Q: A methionine on one of the target's helices lies in the middle of this site. The target is the hydrogenase maturation factor HypA from Hydrogenibacillus schlegelii, and the binder is a nanobody, numbered sequentially rather than by an antibody scheme.

Target: MSHEVALMGDMLNLVAEDMQKRGLSKVKKLKLRVGTFSHSVPDALEMAFEIHKAMKAPILTEESTLEIEVEEARARCVICGHEYVPDHRVALCPNCGVPGGKLIAGDAIRILSYEGV

Starting nanobody: EVQLVESGGGLVQPGGSLRLSCAASGRTSLIKAYGWFRQAPGQEREFVALILQKSDYTDYSDSAKGRFTISRDNAKNTVYLQMNSLKPEDTGVYFCAAIAKGEKIIVYWGQGTQVTVSS

In silico complex, binder last:
Amino acid sequence: MSHEVALMGDMLNLVAEDMQKRGLSKVKKLKLRVGTFSHSVPDALEMAFEIHKAMKAPILTEESTLEIEVEEARARCVICGHEYVPDHRVALCPNCGVPGGKLIAGDAIRILSYEGV
Amino acid sequence: EVQLVESGGGLVQPGGSLRLSCAASGRTSLIKAYGWFRQAPGQEREFVALILQKSDYTDYSDSAKGRFTISRDNAKNTVYLQMNSLKPEDTGVYFCAAIAKGEKIIVYWGQGTQVTVSS
């Protein structure tokens, strides 16, 4: 399981690198997409963002905000091709019952966008 | 308003243990998370541990992972930091923080408690 405070730090470093290339210095809004199978907790990411604000991360201000868009996990059966929402940790196909469906969405965290100044 | 009072700091030998406590009072219903931070002389305040108020979620800095454990007792509005295998580099003032979310997000800080790890 990833550590959300450290993960947030890594994401902020990536944003800072991109902002430097664009001549921006402060984040107004950071937008993330968080998959339900990404092993990250949205509430913990929100608190991690506030911790980085409290530690005075260079690109954040008191006015910086975090927006999280939750992405539902999706799987595809490797035998029959049926797409479904996987149940918890077991990816059984509801159409044919074969285990081992392939996750096709909702297994990651992505930076969707940011607004900078 | 939220008030936080830390206790449990002291002088301990390397390899020793301490348990810090942080008692919260006031409008504690707004608290979403507690954290422990520390500050060594001449350094910036650094994150140590986080616990969410309404779940089992905890998170730790790399330096704390495996040695420190954050926990809480909601009946007492108290959060704890169990510190084991203490090293001289753990020396500093340890601060409790509460992240409250009402109309806006406010971080409340305690006064700090001194931890000194020295032979």

What surrounds that methionine?

A: It is the target's M47, touched by binder residues from all three loops: K32 and A33 in CDR1, L50 and L52 in CDR2, and I99 in CDR3. Beside it the target offers nonpolar I51 and M55, which meet the binder's framework, and acidic D43, E46 and E50. CDR2 also reaches the target's N-terminal H3, E4 and V5. Every structure and outcome here comes from a prediction model, with no binding measured. Each candidate is compared with the running best, initially the starting nanobody.

Q: Does D59S, in CDR2, hurt predicted binding?

A: Yes, it is predicted to hurt. Although close to the like charge of the target's E4, the binder's D59 lies against target H3 and V5 and hydrogen bonds to H3 and the backbone of E4 and V5. Serine offers only a hydrogen bond to E4. The binder's K65 also loses its bond to target H3, and K101 its salt bridge to target E46. Aspartate's backbone bonds seem worth the nearby repulsion.

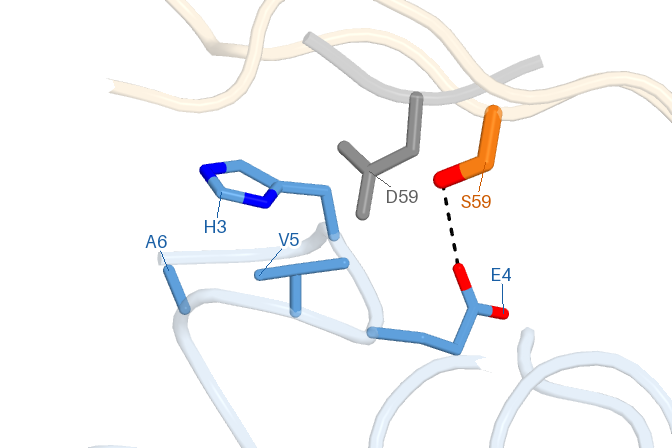
D59S beside target H3, E4, V5 and A6, with the old side chain gray, the new one orange and target residues blue. Only one of the repeated predictions is pictured each time, with dashes for its possible hydrogen bonds; the text follows the consensus of the predictions, so the two can differ.

Q: A quick check on A33V, in CDR1: predicted gain, loss or wash?

A: A large predicted loss. The binder's A33 sits against target M47, and with valine the model finds no reliable way to dock the nanobody. There may be room for only a methyl group here.

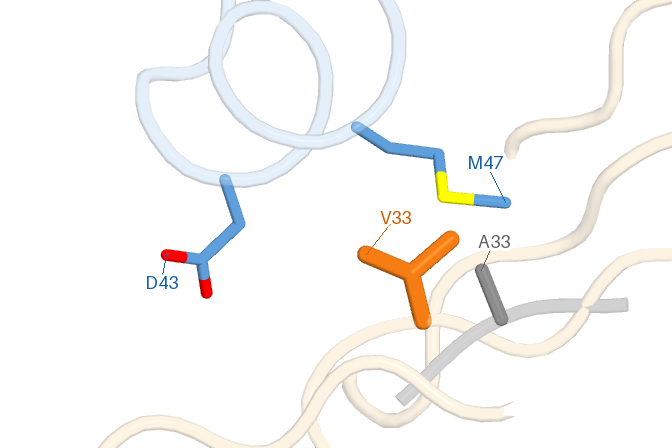
A33V near target D43 and M47.

Q: Is it true that K32Y, next door, would leave predicted binding unaffected?

A: No, predicted binding drops sharply. The binder's K32 also rests on target M47, while the tyrosine variant has no dependable placement. A rigid ring may fit less easily than lysine's flexible chain.

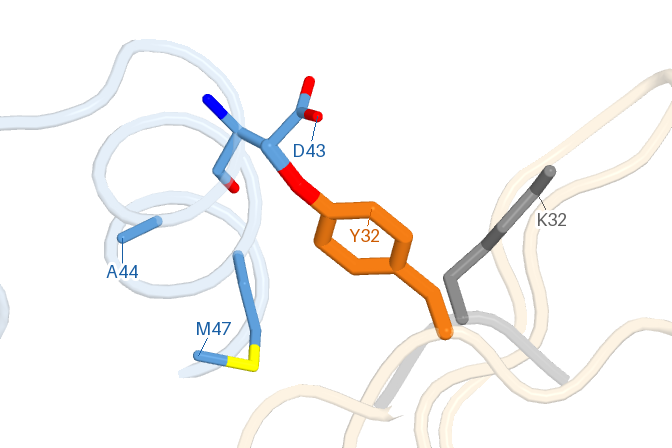
K32Y with target D43, A44 and M47.

Q: Which way does predicted affinity move with Y57M, in CDR2?

A: Steeply downward in the prediction. The binder's Y57 covers target E4, V41 and A44 and hydrogen bonds to E4. Methionine is hydrophobic but has neither ring nor hydroxyl, which may be why the binding mode becomes uncertain.

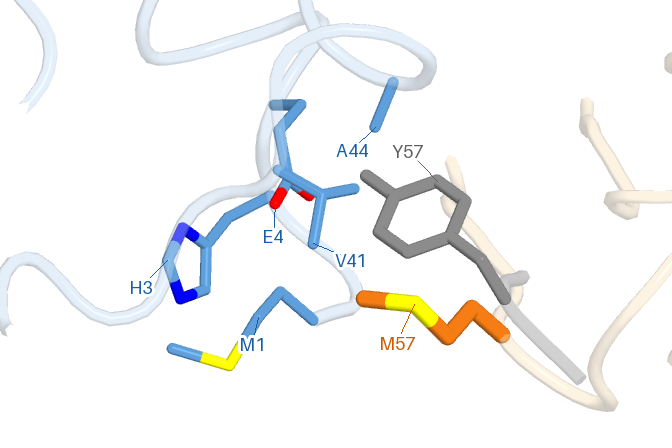
Y57M among target M1, H3, E4, V41 and A44.

Q: Does L50I, also in CDR2, weaken modelled binding?

A: Yes, modelled binding suffers badly. The binder's L50 nestles against target M47 and I51, and isoleucine yields no trustworthy complex. The two are equal in size, so branching nearer the backbone is the likely problem.

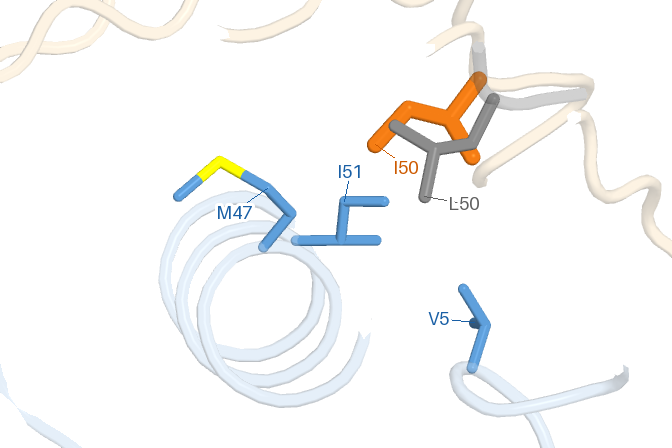
L50I facing target V5, M47 and I51.

Q: And Y57N: gain, loss or wash in the model?

A: A heavy loss in the model, with no settled docking. Asparagine can form hydrogen bonds, but is probably too short to span target E4, V41 and A44 as the binder's tyrosine does.

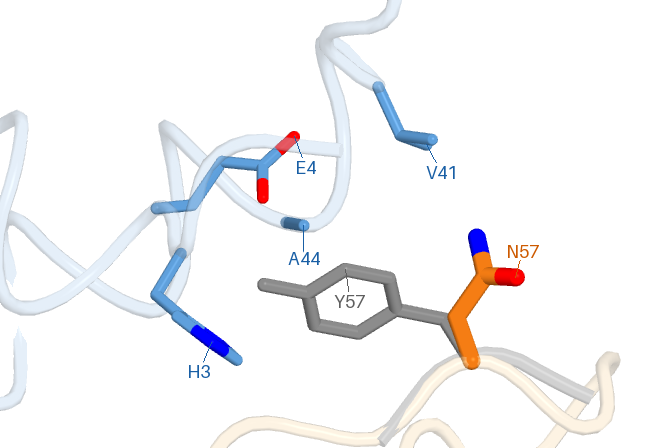
Y57N laid onto the earlier design's pose, with target H3, E4, V41 and A44.

Q: Would L52F, in CDR2, leave expected binding unchanged?

A: No, binding is expected to drop. Phenylalanine touches the same target residues as leucine: D43, A44 and M47. However, the binder's K32, A33 and L50 all lose contact with M47, suggesting that the ring fits at its neighbours' expense.

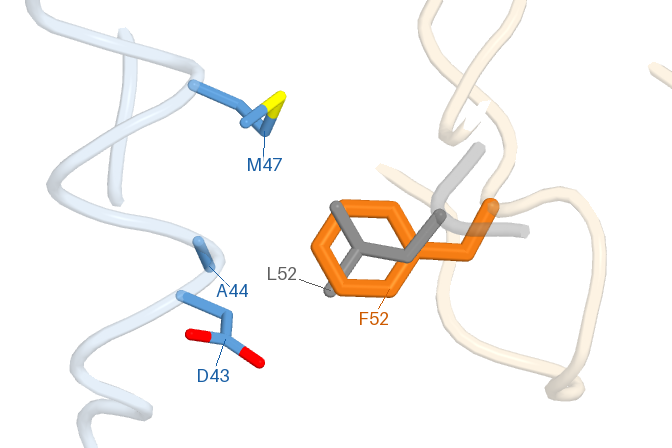
L52F against target D43, A44 and M47.

Q: Where does D59E take computed affinity?

A: Far downward, as computed. The charge is the same, yet the model can no longer place the binder with confidence. The extra methylene plausibly pushes the carboxylate out of register with the target backbone at E4 and V5. Together with serine, this suggests that both length and chemistry matter.

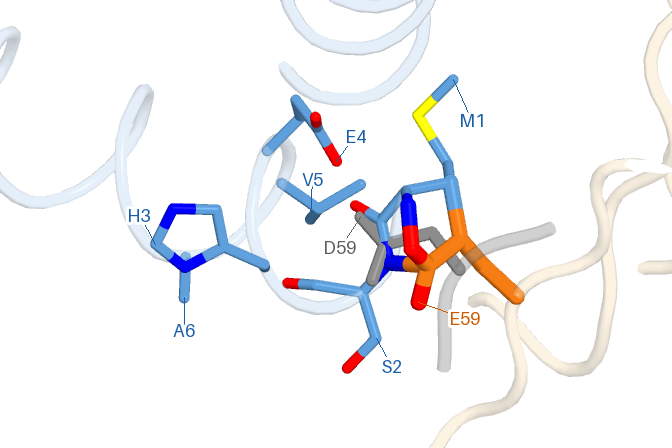
D59E beside target residues M1 through A6.

Q: Does K101N, in CDR3, harm predicted binding?

A: Yes, the prediction is weaker. The binder's K101 forms a salt bridge with target E46, whereas the shorter, neutral asparagine keeps no consistent contact. Losing that pairing with nothing in return probably accounts for it. No substitution has been kept so far.

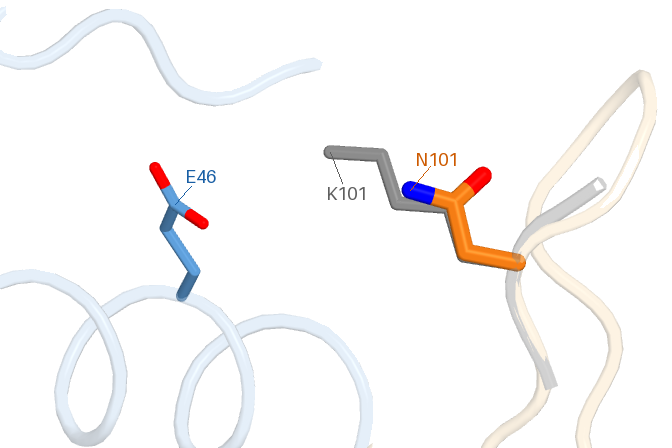
K101N near target E46.

Q: Is I105F, in CDR3, a computed gain, loss or wash?

A: A computed gain. The binder's I105 touches only target E50, while phenylalanine spreads across E46, M47 and E50. A broad ring can lie on the methionine and on the nonpolar stems of glutamates. The binder's D59 also gains a hydrogen bond to the backbone of target H3. The bridge from binder K101 to target E46 disappears, apparently an affordable trade. This candidate becomes the running best.

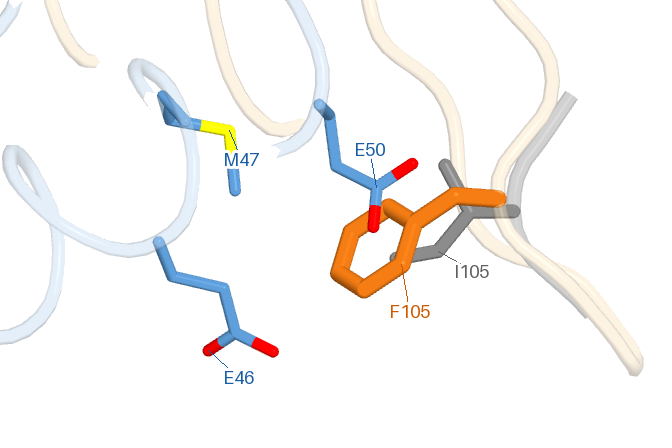
I105F over target E46, M47 and E50.

Q: Is it true that adding V107F, further along CDR3, would leave predicted binding as it is?

A: No, predicted binding rises. In the running best, the binder's V107 reaches only target A54. Phenylalanine keeps that contact and adds E50 and I51, probably covering helix surface that valine is too small to reach. The running best is now I105F+V107F.

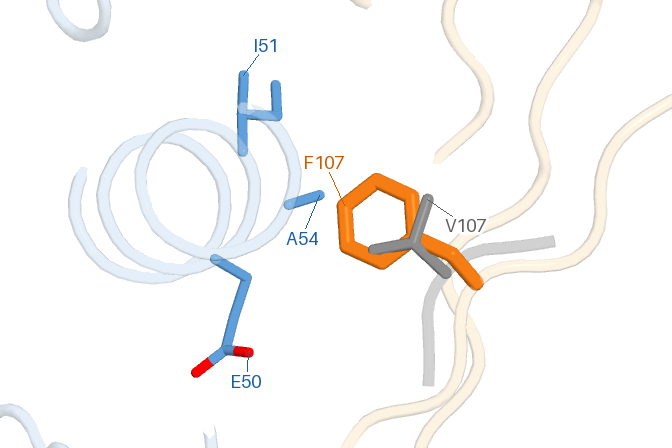
V107F over target E50, I51 and A54.

Q: Which direction does modelled affinity go with I99R, in CDR3?

A: Sharply downward, and the modelled docking becomes unreliable. The binder's I99 now rests on target M47 and I51. Target E46 and E50 are nearby, but arginine presumably puts a long, charged group where the immediate partners are nonpolar.

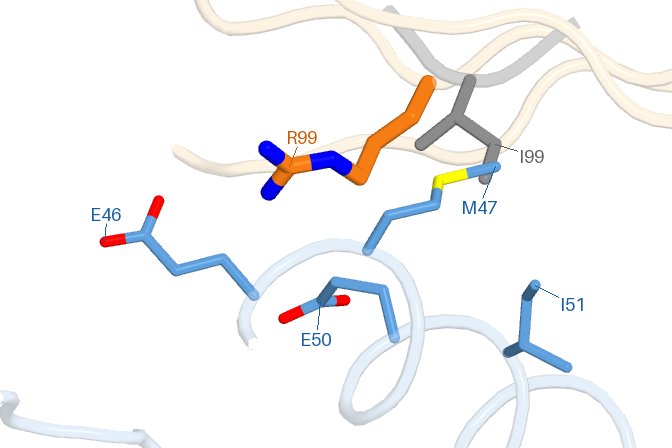
I99R among target E46, M47, E50 and I51.

Q: Does K32F hurt the running best's predicted binding?

A: Yes, predicted binding falls. Phenylalanine keeps lysine's contact with target M47 and adds D43, and binder K101 regains its bridge to target E46. But the binder's T58 loses a backbone hydrogen bond to target S2, I99 leaves target I51, and F105 leaves target E46. The ring seems to disturb the fit elsewhere.

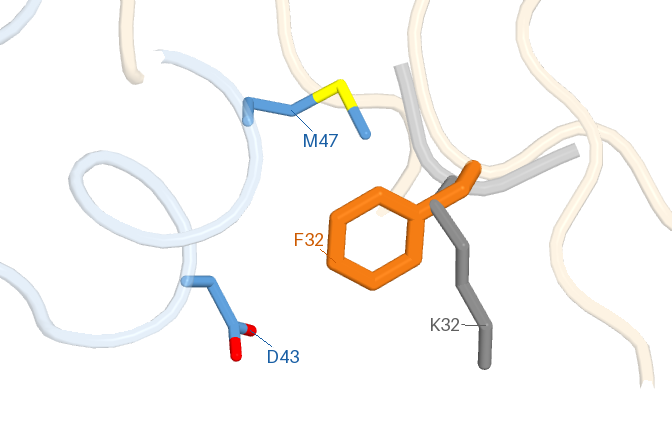
K32F next to target D43 and M47.

Q: What about K32W: predicted gain, loss or wash?

A: A large predicted loss. Tryptophan likewise touches target D43 and M47, and the binder's framework F47 picks up target M55. Meanwhile CDR2 loosens, with L52 losing target A44, Y57 losing target V41, and T58 its bond to target S2. All three aromatics fare worse than lysine, perhaps through bulk, perhaps because they remove a positive charge near target D43.

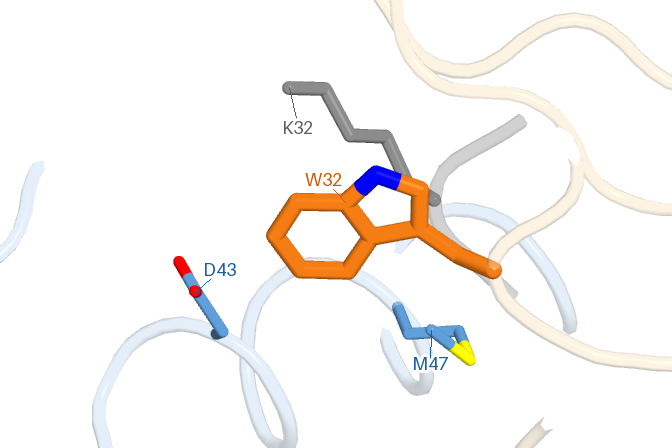
K32W next to target D43 and M47.

Q: With I105F+V107F in place, would Y57N leave expected binding unaffected?

A: No, expected binding again drops steeply. Here the binder's Y57 touches target S2, E4, V41 and A44, with hydrogen bonds to E4 and the backbone of H39. Asparagine touches only target M1. Binder K32 also loses target M47, L52 loses target A44, and D59 its bond to the target's H3 backbone. The K101 salt bridge returns, but neither it nor the added rings appear to compensate.

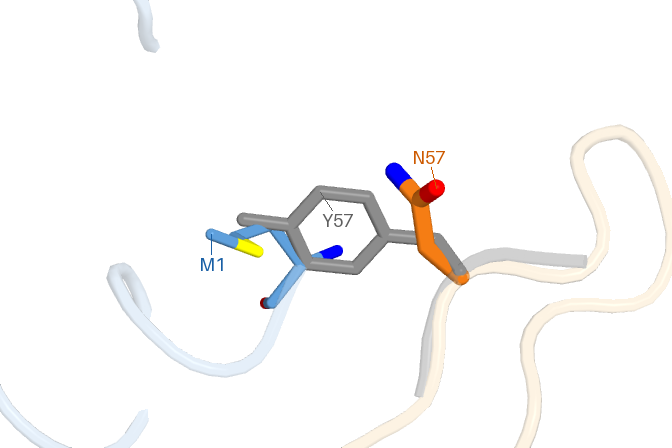
Y57N near target M1, with the old binder laid onto the new pose.

Q: Which way does predicted affinity move with Y57Q?

A: Far downward in the prediction. Glutamine is longer than asparagine but holds no stable contact with the target. Binder L52 loses target A44, and D59 loses target S2 and the H3 backbone bond. Binder F47, K65 and K101 gain contacts with target M55, H3 and E46 respectively, to little apparent benefit. Tyrosine's combination of reach, flat surface and hydroxyl seems hard to replace.

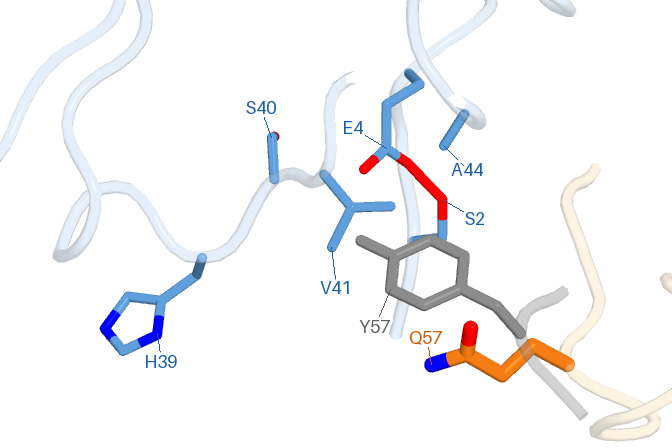
Y57Q with target S2, E4, H39, S40, V41 and A44.

Q: Does F107G damage computed binding?

A: Yes, computed binding is much weaker, and no convincing complex emerges. Glycine removes the binder's ring from target E50, I51 and A54, and may also make CDR3 floppier.

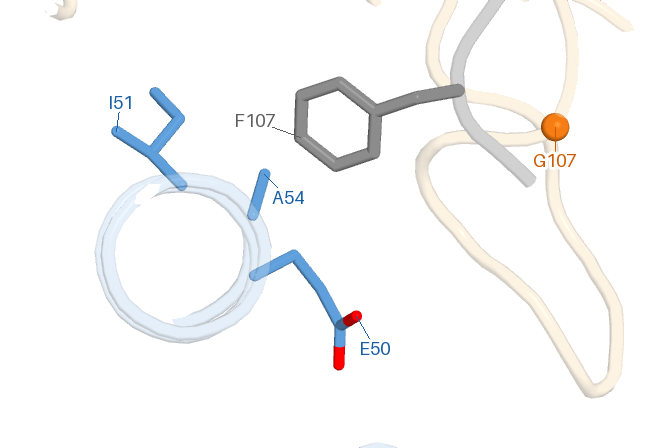
F107G opposite target E50, I51 and A54.

Q: And F107N: modelled gain, loss or wash?

A: A large modelled loss. Asparagine only grazes target E50 and A54 and misses I51, although binder F47 gains target M55 and I99 gains target E50. Like valine and glycine, it fares worse than phenylalanine, consistent with a need for broad nonpolar coverage.

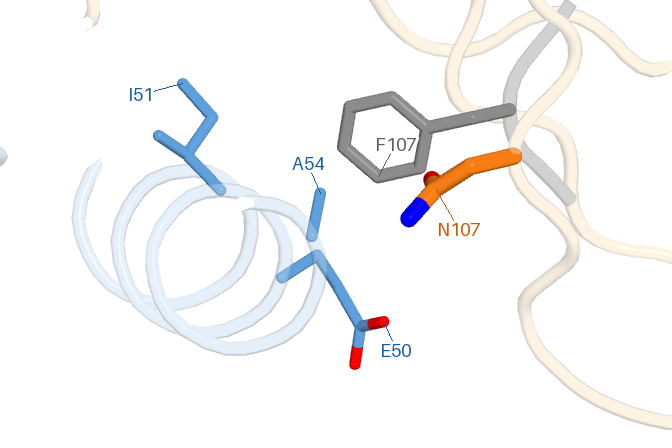
F107N opposite target E50, I51 and A54.

Q: Which design comes out best overall?

A: I105F+V107F, which is predicted to bind far better than the starting nanobody and has a confidently modelled interface. Each substitution improves the prediction at the step where it is added.

Final nanobody: EVQLVESGGGLVQPGGSLRLSCAASGRTSLIKAYGWFRQAPGQEREFVALILQKSDYTDYSDSAKGRFTISRDNAKNTVYLQMNSLKPEDTGVYFCAAIAKGEKFIFYWGQGTQVTVSS

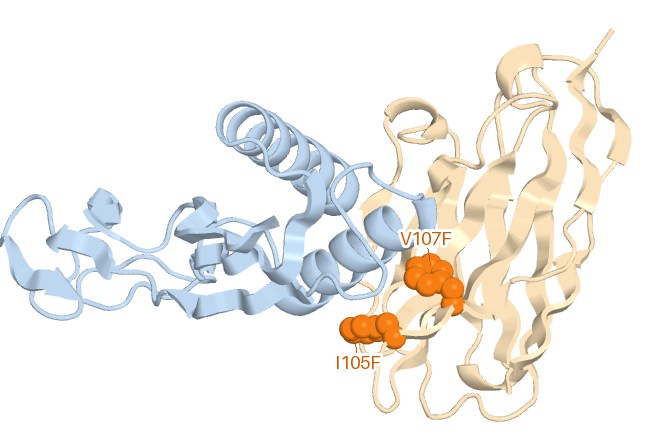
The whole final complex, with the target pale blue, the binder pale orange and the side chains that differ from the start as orange spheres.

Q: What does this target want from a binder?

A: The predictions favor a close, largely nonpolar fit around the target's M47 and I51. On the binder, that means a small A33, leucines at 50 and 52, a hydrophobic I99 and a flexible K32. They also favor phenylalanines at binder positions 105 and 107, lying along the target helix from E46 to A54. Binder framework residues F37, R45, F47 and W109 extend the contact over target V5, I51 and M55, though no candidate tests them.

At the target's N-terminal end, the predictions favor precise polar contacts: binder Y57 bridging target E4 and the H39 to V41 loop, and binder D59 bonding to the backbone from H3 to V5. Binder K101 is preferred to asparagine in the starting design, but its salt bridge is absent from the best one.

They disfavor rings at binder positions 32 and 52, branching near the backbone at 33 and 50, arginine at 99, shortening or lengthening D59, giving up the ring at 57, and small or polar residues at 107. Added bulk appears to pay where it covers more of the target helix without displacing the contacts around it.